The target was a 112-residue segment of a hybrid signal transduction histidine kinase and diguanylate cyclase/phosphodiesterase from Alcanivoracaceae. Its binding site lay across neighboring helices, where a patch of nonpolar side chains was bordered by polar and charged ones.

Target sequence: MSRQEAVDLAVIQELKEVMGADFPRLVVSFVKDGEQRLRAIQGGLVAADVEVVRQQAHSFKGSSGNLGAVRVSALCLEMESAARDGDLAVAASLFDPLREAFESARMRLESL

Starting sequence of the 92-residue minibinder: SRFPELFEVIEEAIAEADRILAELLRDDPKEDPDDVIAEIIRLLRKIRALLKAIDEDKDLTEEEIDELRKLIRELKRLVKEIIDALEEKQDN

The predicted pose of the binder on its target:
């Protein structure tokens, strides 16, 4: 647990070196996107809409993975797979862990 | 020198950034909005790698370095335009 980084700091350092003062803009955009995707995933789970869940998890996997938020990305992969198989119960069970992982990534990104 | 390879990689990245920006600016509801953030991050990491490769290549001439760095500045400007466009969509 204590060795699990919310984001890959080497990735973040690279981004900060390239972006300089614009790096906080990327963080704001990522956080807004993640909050919207979590709302969409929750709505899809409530509506039993596996395709919304699958598509949102797929997209969130990509953005989080490239940012180095590896736990968010891994949970999105599991959720996408469950949704692709039509297994809403498994997908729903992943929502709270996913939200927690995103909050941890958000807190780390906003403190950098 | 690796100038031809670096030039080609930067030009391809610029073309890619142009395509991302054009797609983001389209008013087509059937297009998947895609992982624009993922693409931005990937382009930024590519810029970082290109700058490192330029610094490490001892065989580049000053003129070649200047040309590559001008292209990278263009690529960075395009990435900023993509971010601007993304922010507009997130605010609307």
């Amino acid at each position: 647990m204590s060795r699990q980084e919310a984001v890959d700091l080497a990735v973040i350092q690279e981004l900060k070196e390239v972006m300089g003062a614009d790096f906080p803009r990327l963080v704001v955009s990522f956080v807004k996107d993640g909050e919207q995707r979590l709302r969409a995933i929750q709505g899809g789970l409530v509506a039993a809409d596996v395709e919304v869940v699958r598509q949102q998890a797929h997209s969130f996997k990509g953005s989080s993975g490239n940012l180095g938020a590896v736990r968010v990305s891994a949970l999105c992969l599991e959720m996408e797979s469950a949704a692709r198989d039509g297994d809403l119960a498994v997908a729903a069970s992943l929502f709270d862990p996913l939200r927690e992982a995103f909050e941890s990534a958000r807190m780390r990104l906003e403190s950098l | 020198s690796r100038f031809p390879e670096l030039f080609e990689v930067i030009e391809e990245a610029i073309a890619e950034a142009d395509r991302i920006l054009a797609e983001l600016l389209r008013d087509d509801p059937k297009e998947d909005p895609d992982d624009v953030i993922a693409e931005i991050i990937r382009l930024l990491r590519k810029i970082r790698a290109l700058l490192k490769a330029i610094d490490e290549d001892k065989d580049l001439t000053e003129e070649e370095i200047d040309e590559l760095r001008k292209l990278i500045r263009e690529l960075k400007r395009l990435v900023k335009e993509i971010i601007d466009a993304l922010e507009e969509k997130q605010d609307n």

All structures and outcomes were computed rather than measured, with each effect judged by comparing predicted interfaces.

At the start, the binder's second helix covered the nonpolar patch. Its Ile41 lay against target Leu15, Leu26, Asn66 and Leu67, and its Arg45 paired with target Glu14. The third helix ran alongside, forming salt bridges to target Asp22, Arg25 and Lys32. Each round made one substitution in the parent, the best design so far, and only a variant predicted to be better replaced it.

Round 1 tested Ile47Arg in the second helix, where the isoleucine had rested against target Val18. For this variant, predicted binding deteriorated, and the parent was kept. The arginine found no lasting partner, and nearby contacts shifted, with binder Leu44 leaving target Leu15. A long, charged side chain was probably a poor match for the small nonpolar surface of a valine.

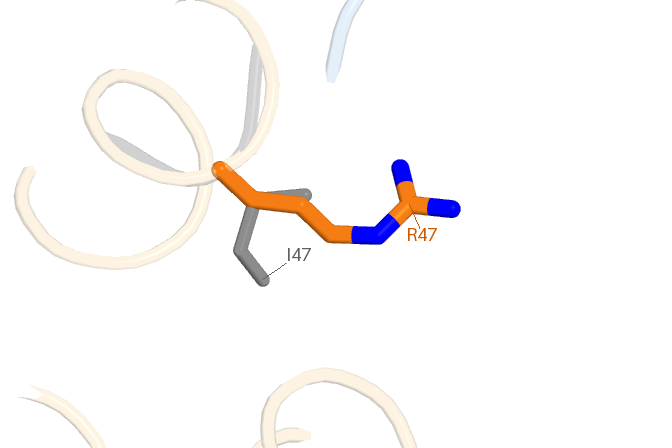
Ile47Arg is shown with the old side chain in gray and the new one in orange; target residues, blue in the close-ups, are too distant to appear here. Only one of the repeated predictions is pictured each time, with dashes for its possible hydrogen bonds; the text goes by what most predictions agree on, which may be fewer bonds.

Round 2 introduced Leu25Arg into the first helix, at a leucine with no steady contact with the target. Predicted binding trailed far behind that of the parent, and the substitution was dropped. The variant could not be placed reliably on the target, so contacts offered no explanation. One possibility is that the leucine helped hold the binder's own helices together.

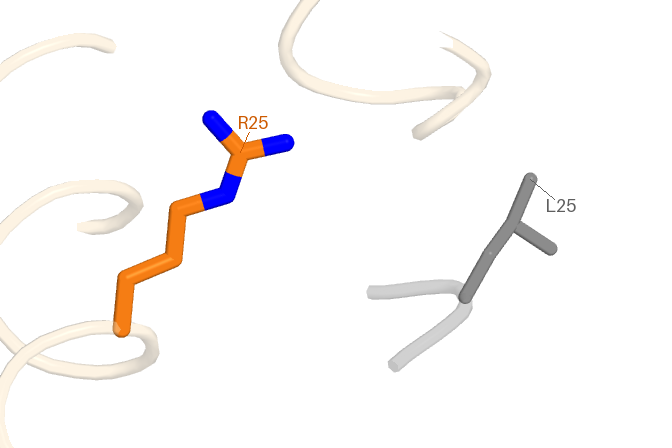
The Leu25Arg site is shown, with no target residue near enough to draw.

In round 3, Leu44Ala shortened a second-helix side chain that had touched target Leu15 and Met19. The modelled complex was about as stable as before, so the parent stayed. Alanine still reached target Met19, while binder Ile40 gained contact with target Leu26, and binder Ile83 with target Asp22 and Arg25. These adjustments may have offset the lost bulk.

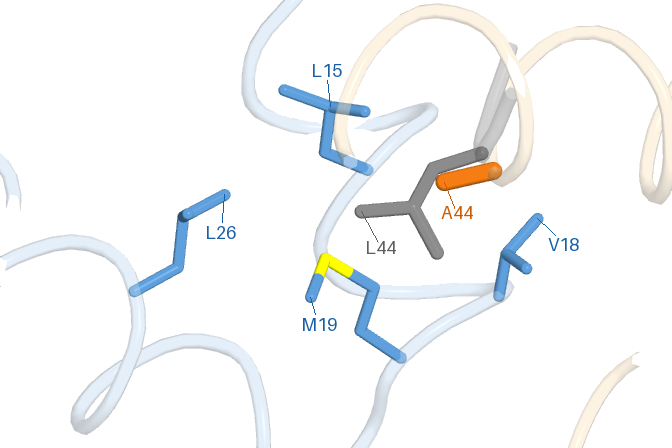
Leu44Ala is shown with target Leu15, Val18, Met19 and Leu26.

Round 4 made Arg48Leu in the second helix. The arginine had lain along target Glu14 and Val18 and formed a salt bridge with Glu17. The variant was predicted to be about as good a binder as the parent and was not adopted. Leucine kept both packing contacts without the salt bridge, suggesting that the arginine's hydrocarbon stem supplied much of what this position contributed.

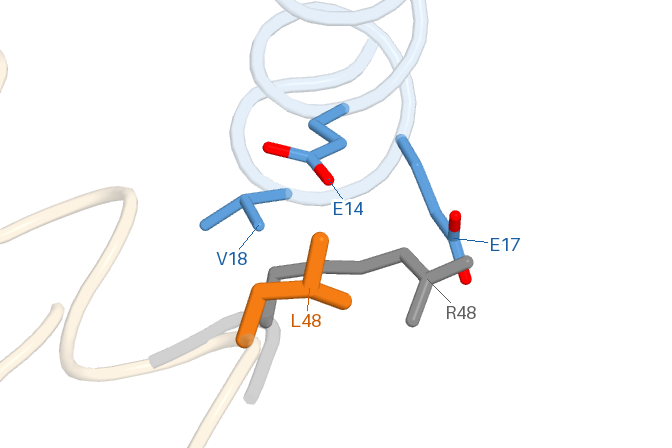
Arg48Leu is shown beside target Glu14, Glu17 and Val18.

Round 5 moved to the third helix with Leu86Arg, at a leucine that only grazed target Ser29. The prediction was a large impairment, and the variant was discarded. No dependable bound arrangement emerged. So faint a contact could hardly explain the loss, and the leucine may instead have supported packing within the binder.

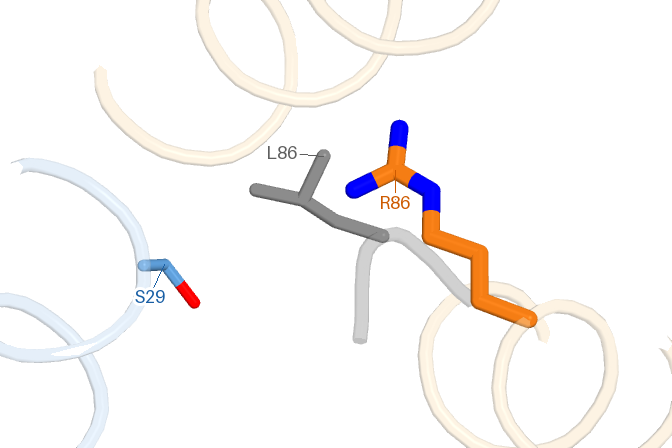
Leu86Arg is shown beside target Ser29.

In round 6, Leu44Glu put an acid in place of the leucine that met target Leu15 and Met19. With this substitution, computed binding weakened, and the parent was retained. Glutamate still touched target Met19 but brought its negative charge close to target Asp22, and binder Ile47 lost its hold on target Val18. Repulsion, together with the cost of placing a charge against nonpolar residues, probably outweighed the contacts gained elsewhere.

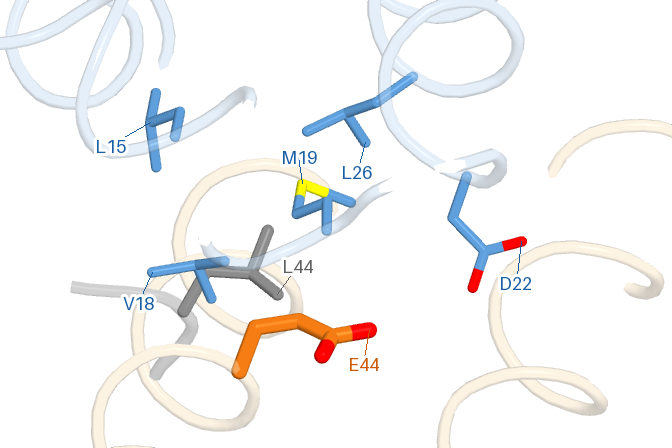
Leu44Glu is shown with target Leu15, Val18, Met19, Asp22 and Leu26.

Round 7 tested Ile83Ser in the third helix, where the isoleucine lightly brushed target Met19 and Arg25. Predicted binding deteriorated sharply, and serine was not kept. The variant's position on the target was uncertain. Serine is small, polar and less inclined to form a helix, so it may have removed nonpolar support at the edge of the interface or within the binder.

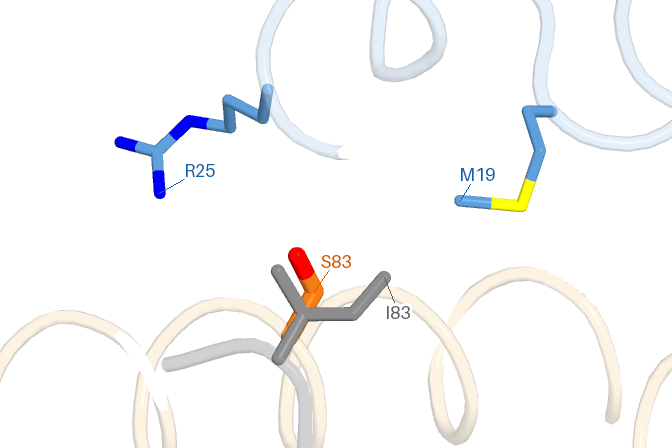
Ile83Ser is shown with target Met19 and Arg25.

Round 8 tried Ile83Leu, replacing the same isoleucine beside target Met19 and Arg25. Predicted binding surpassed that of the parent, and this variant became the new parent. Leucine settled against target Arg25. Hydrogen bonds also appeared from binder Asp34 to target Gln55, and between the backbone of binder Ala38 and target Asn66. Leucine branches farther from the backbone than isoleucine and suits helices better, which may have improved the fit while keeping the position nonpolar.

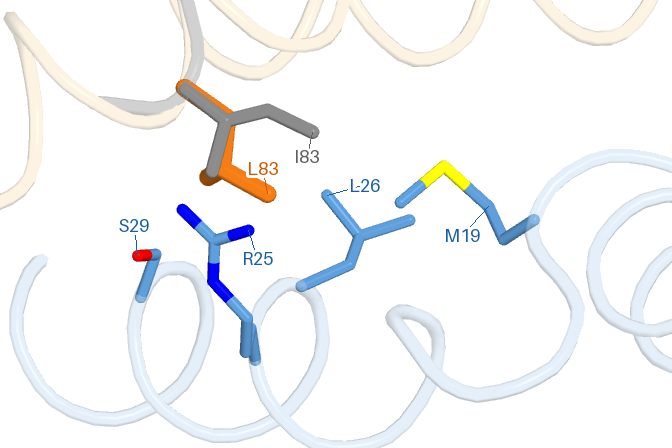
Ile83Leu is shown with target Met19, Arg25, Leu26 and Ser29.

In round 9, Leu83Lys replaced the leucine that now lay against target Arg25. The complex was predicted to be much less stable, so leucine remained. No reliable placement was found for the variant. Lysine would have brought a positive charge near the target's arginine, and its result alongside that of serine suggested a need for a nonpolar side chain here.

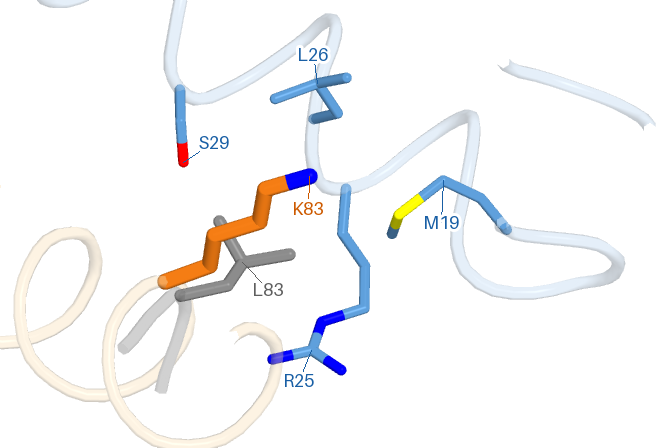
Leu83Lys is shown near target Met19, Arg25, Leu26 and Ser29.

Round 10 made Pro33Thr at the start of the second helix, where the proline had no persistent target contact. The variant was predicted to be a far worse binder than the parent and was set aside. Threonine made no steady contact either, and neighboring binder Asp34 lost its hydrogen bond to target Gln55. That loss alone seemed too small to explain the result. Proline restricts the backbone and often favors the first turn of a helix, so it may have held this end in shape.

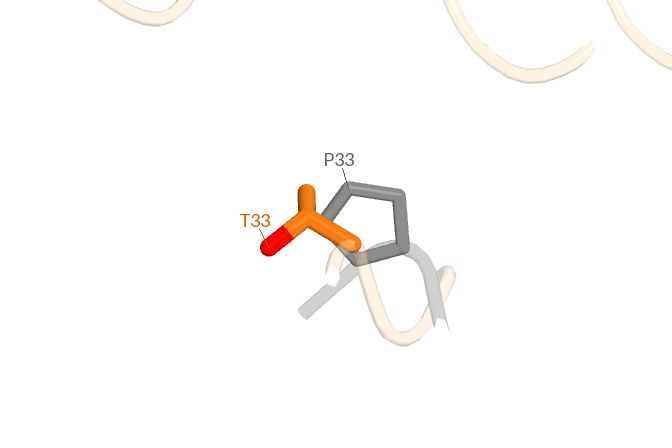
The Pro33Thr site is shown, with no target residue close enough to appear.

Round 11 tested Leu44Tyr. In the current parent, this leucine touched target Leu15, Val18 and Met19. The computed effect was an impairment, and the parent stood. Tyrosine kept target Val18 and Met19 and hydrogen-bonded to Asp22, but lost Leu15. The binder's hydrogen bonds to target Gln55 and Asn66 also disappeared, suggesting that the large ring had shifted the helix.

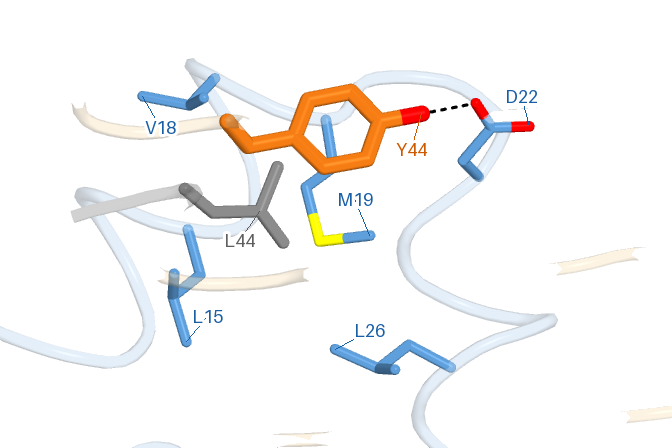
Leu44Tyr is shown among target Leu15, Val18, Met19, Asp22 and Leu26.

In round 12, Leu44Ile changed the branching of the same side chain facing target Leu15, Val18 and Met19. Predicted binding held roughly steady, and leucine was kept. Isoleucine preserved those contacts, as might be expected from its similar size and chemistry. Binder Asp34 lost its hydrogen bond to target Gln55 at no evident cost, implying that this bond mattered little.

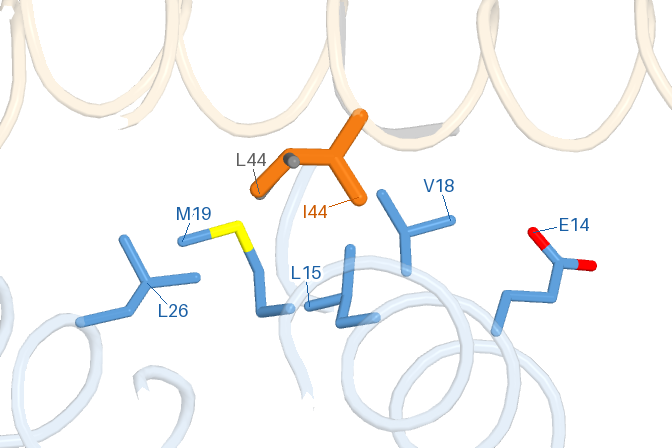
Leu44Ile is shown with target Glu14, Leu15, Val18, Met19 and Leu26.

Round 13 introduced Asp34Ser near the start of the second helix, replacing the aspartate that bonded to target Gln55. Predicted binding improved, and the variant became the parent, carrying Ile83Leu with it. Serine hydrogen-bonded to target Asp33 and Arg37 and nestled against Ser59. Binder Asp32 also gained a hydrogen bond to target Ser59, although it came near the like charge of target Asp33, and binder Lys80 lost its salt bridge to target Asp22. A small, neutral hydroxyl group could probably approach target Asp33 where a carboxylate would have been repelled.

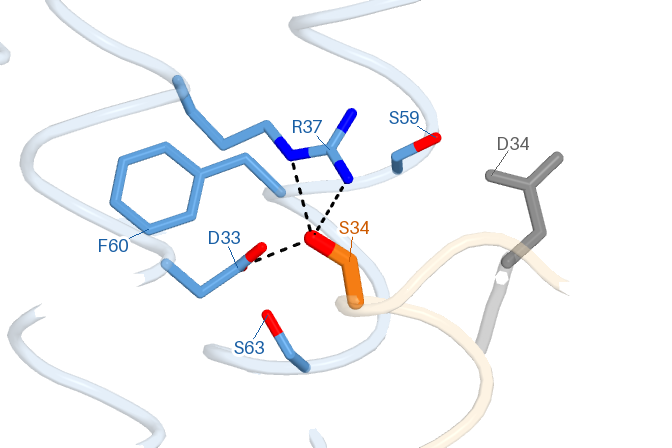
Asp34Ser is shown with target Asp33, Arg37, Ser59, Phe60 and Ser63.

Round 14 made Gln90Met near the end of the third helix. The glutamine had touched target Ser29 and Lys32, hydrogen-bonding to the serine's side chain and backbone. Predicted binding resembled that of the parent, which was retained. Methionine gave up the hydrogen bonds but lay against target Ser29, Lys32 and Asp33, so broader packing apparently compensated.

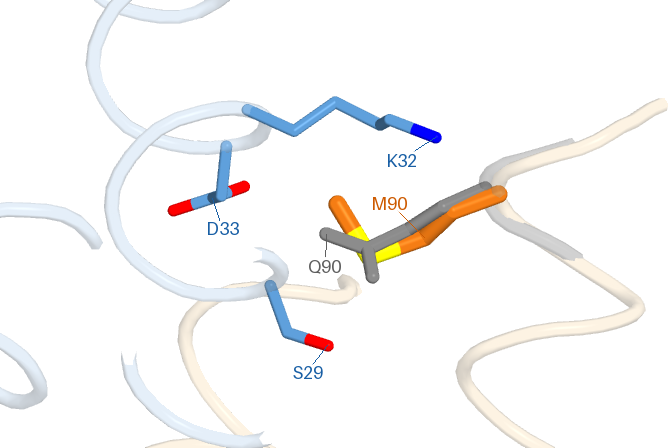
Gln90Met is shown beside target Ser29, Lys32 and Asp33.

In round 15, Asp84Gln replaced a third-helix aspartate that formed a salt bridge with target Arg25. The modelled complex was about equally stable, and the substitution was not carried forward. Glutamine made only glancing contact with the arginine. Binder Glu87 also paired with that residue, which may have made the aspartate's charge dispensable.

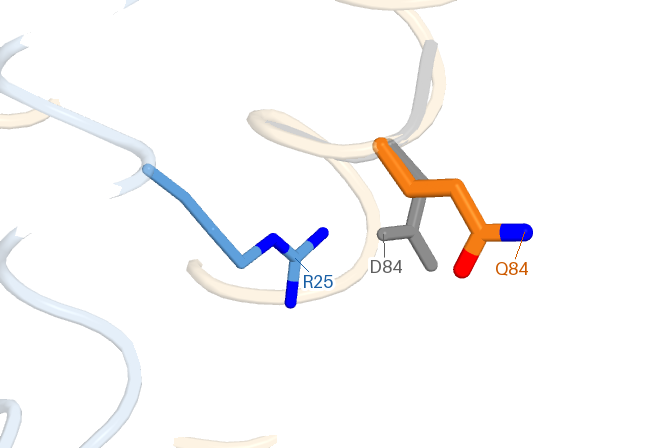
Asp84Gln is shown beside target Arg25.

Round 16 tested Ile47Val, at the isoleucine resting on target Val18. The variant was predicted to bind about as well as the parent, so isoleucine stayed. Valine kept the contact, and binder Lys80 regained its salt bridge to target Asp22. Taken with the arginine result, this suggested that a compact nonpolar side chain mattered more here than its exact length.

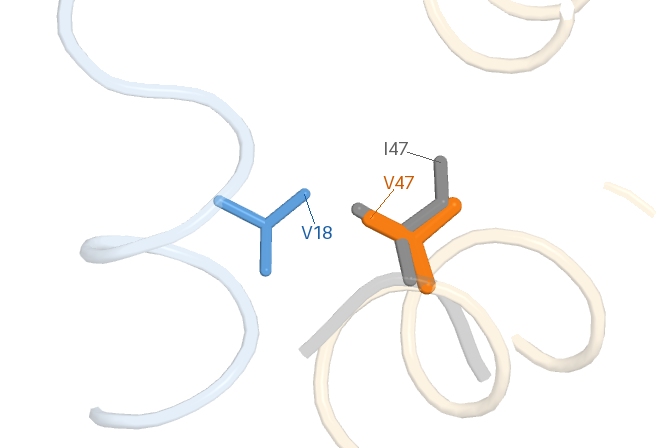
Ile47Val is shown beside target Val18.

Round 17 made Ile37Ala in the second helix, where the isoleucine sat against target Phe30, Asp33 and Ser63. A large impairment was predicted, and the parent was kept. Alanine held no steady contact with the target, and nearby binder Ser34 lost its interactions with target Asp33 and Ser59. The isoleucine probably anchored this end of the helix by filling a space that a methyl group could not.

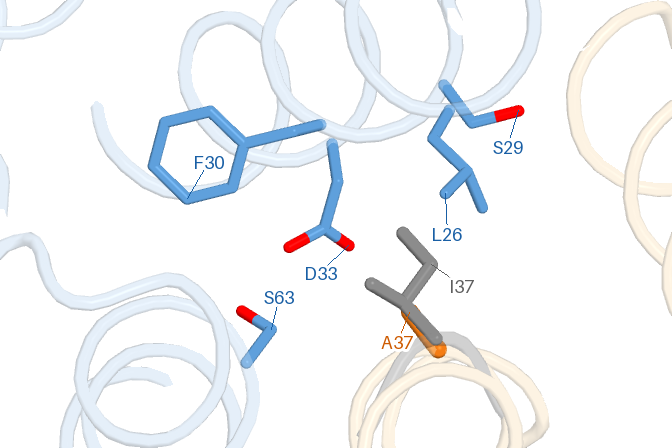
Ile37Ala is shown with target Leu26, Ser29, Phe30, Asp33 and Ser63.

Round 18 repeated Leu44Ala in the current parent, where the leucine met target Leu15, Val18 and Met19. Predicted binding again held about steady, leaving the parent in place. Alanine kept target Val18 and Met19, and binder Ile40 gained contact with that methionine. Across all its variants, binder position 44 seemed to tolerate lost bulk better than a negative charge or a large polar ring.

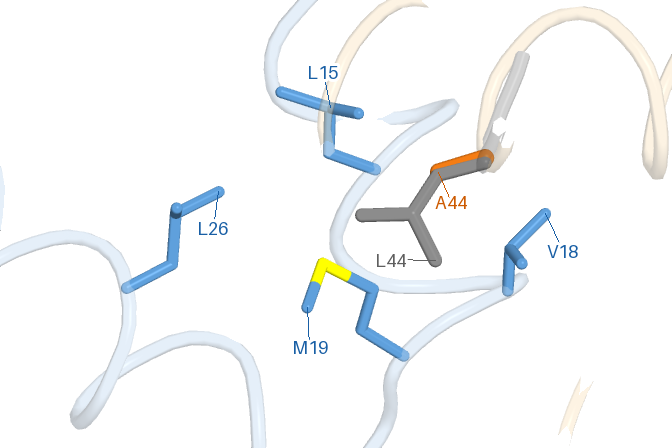
Leu44Ala is shown facing target Leu15, Val18, Met19 and Leu26.

The best design overall came from round 13. It carried Asp34Ser and Ile83Leu, was predicted to bind better than the starting design, and had a confidently modelled interface.

Final sequence: SRFPELFEVIEEAIAEADRILAELLRDDPKEDPSDVIAEIIRLLRKIRALLKAIDEDKDLTEEEIDELRKLIRELKRLVKEILDALEEKQDN

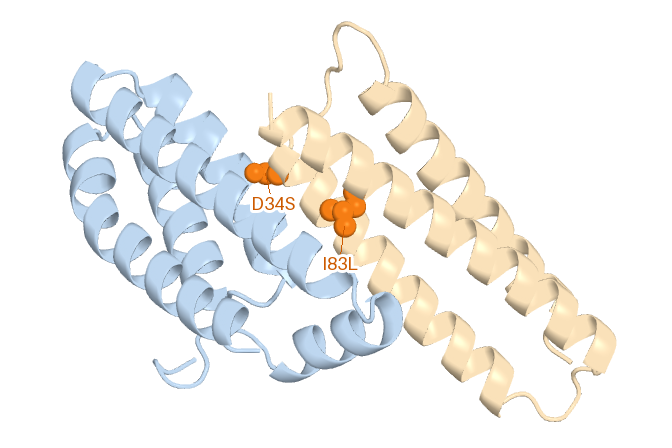
The whole final complex is shown with the target in pale blue, the binder in pale orange, and the Asp34Ser and Ile83Leu side chains as orange spheres.

For this target, the predictions favored a nonpolar stripe along the binder's second helix. Binder Ile37 supplied bulk against target Phe30 and Ser63, while binder Ile41, which was never varied, covered the target's cluster of leucines. Binder position 44 accepted a small or medium aliphatic side chain against target Met19, and position 47 accepted isoleucine or valine against target Val18. Beyond this stripe, serine was preferred to aspartate at binder position 34, facing target Asp33 and Arg37, and leucine was the best residue tried at binder position 83, against target Arg25. The polar interactions of binder Arg48, Asp84 and Gln90 could each be given up singly with little predicted change.

The predictions disfavored shrinking binder position 37 to alanine, placing an acid or a tyrosine ring at 44, an arginine at 47, or a polar or charged side chain at 83. They also favored keeping binder Leu25, Pro33 and Leu86, which had little or no contact with the target but may have maintained the shape that presented the binding face.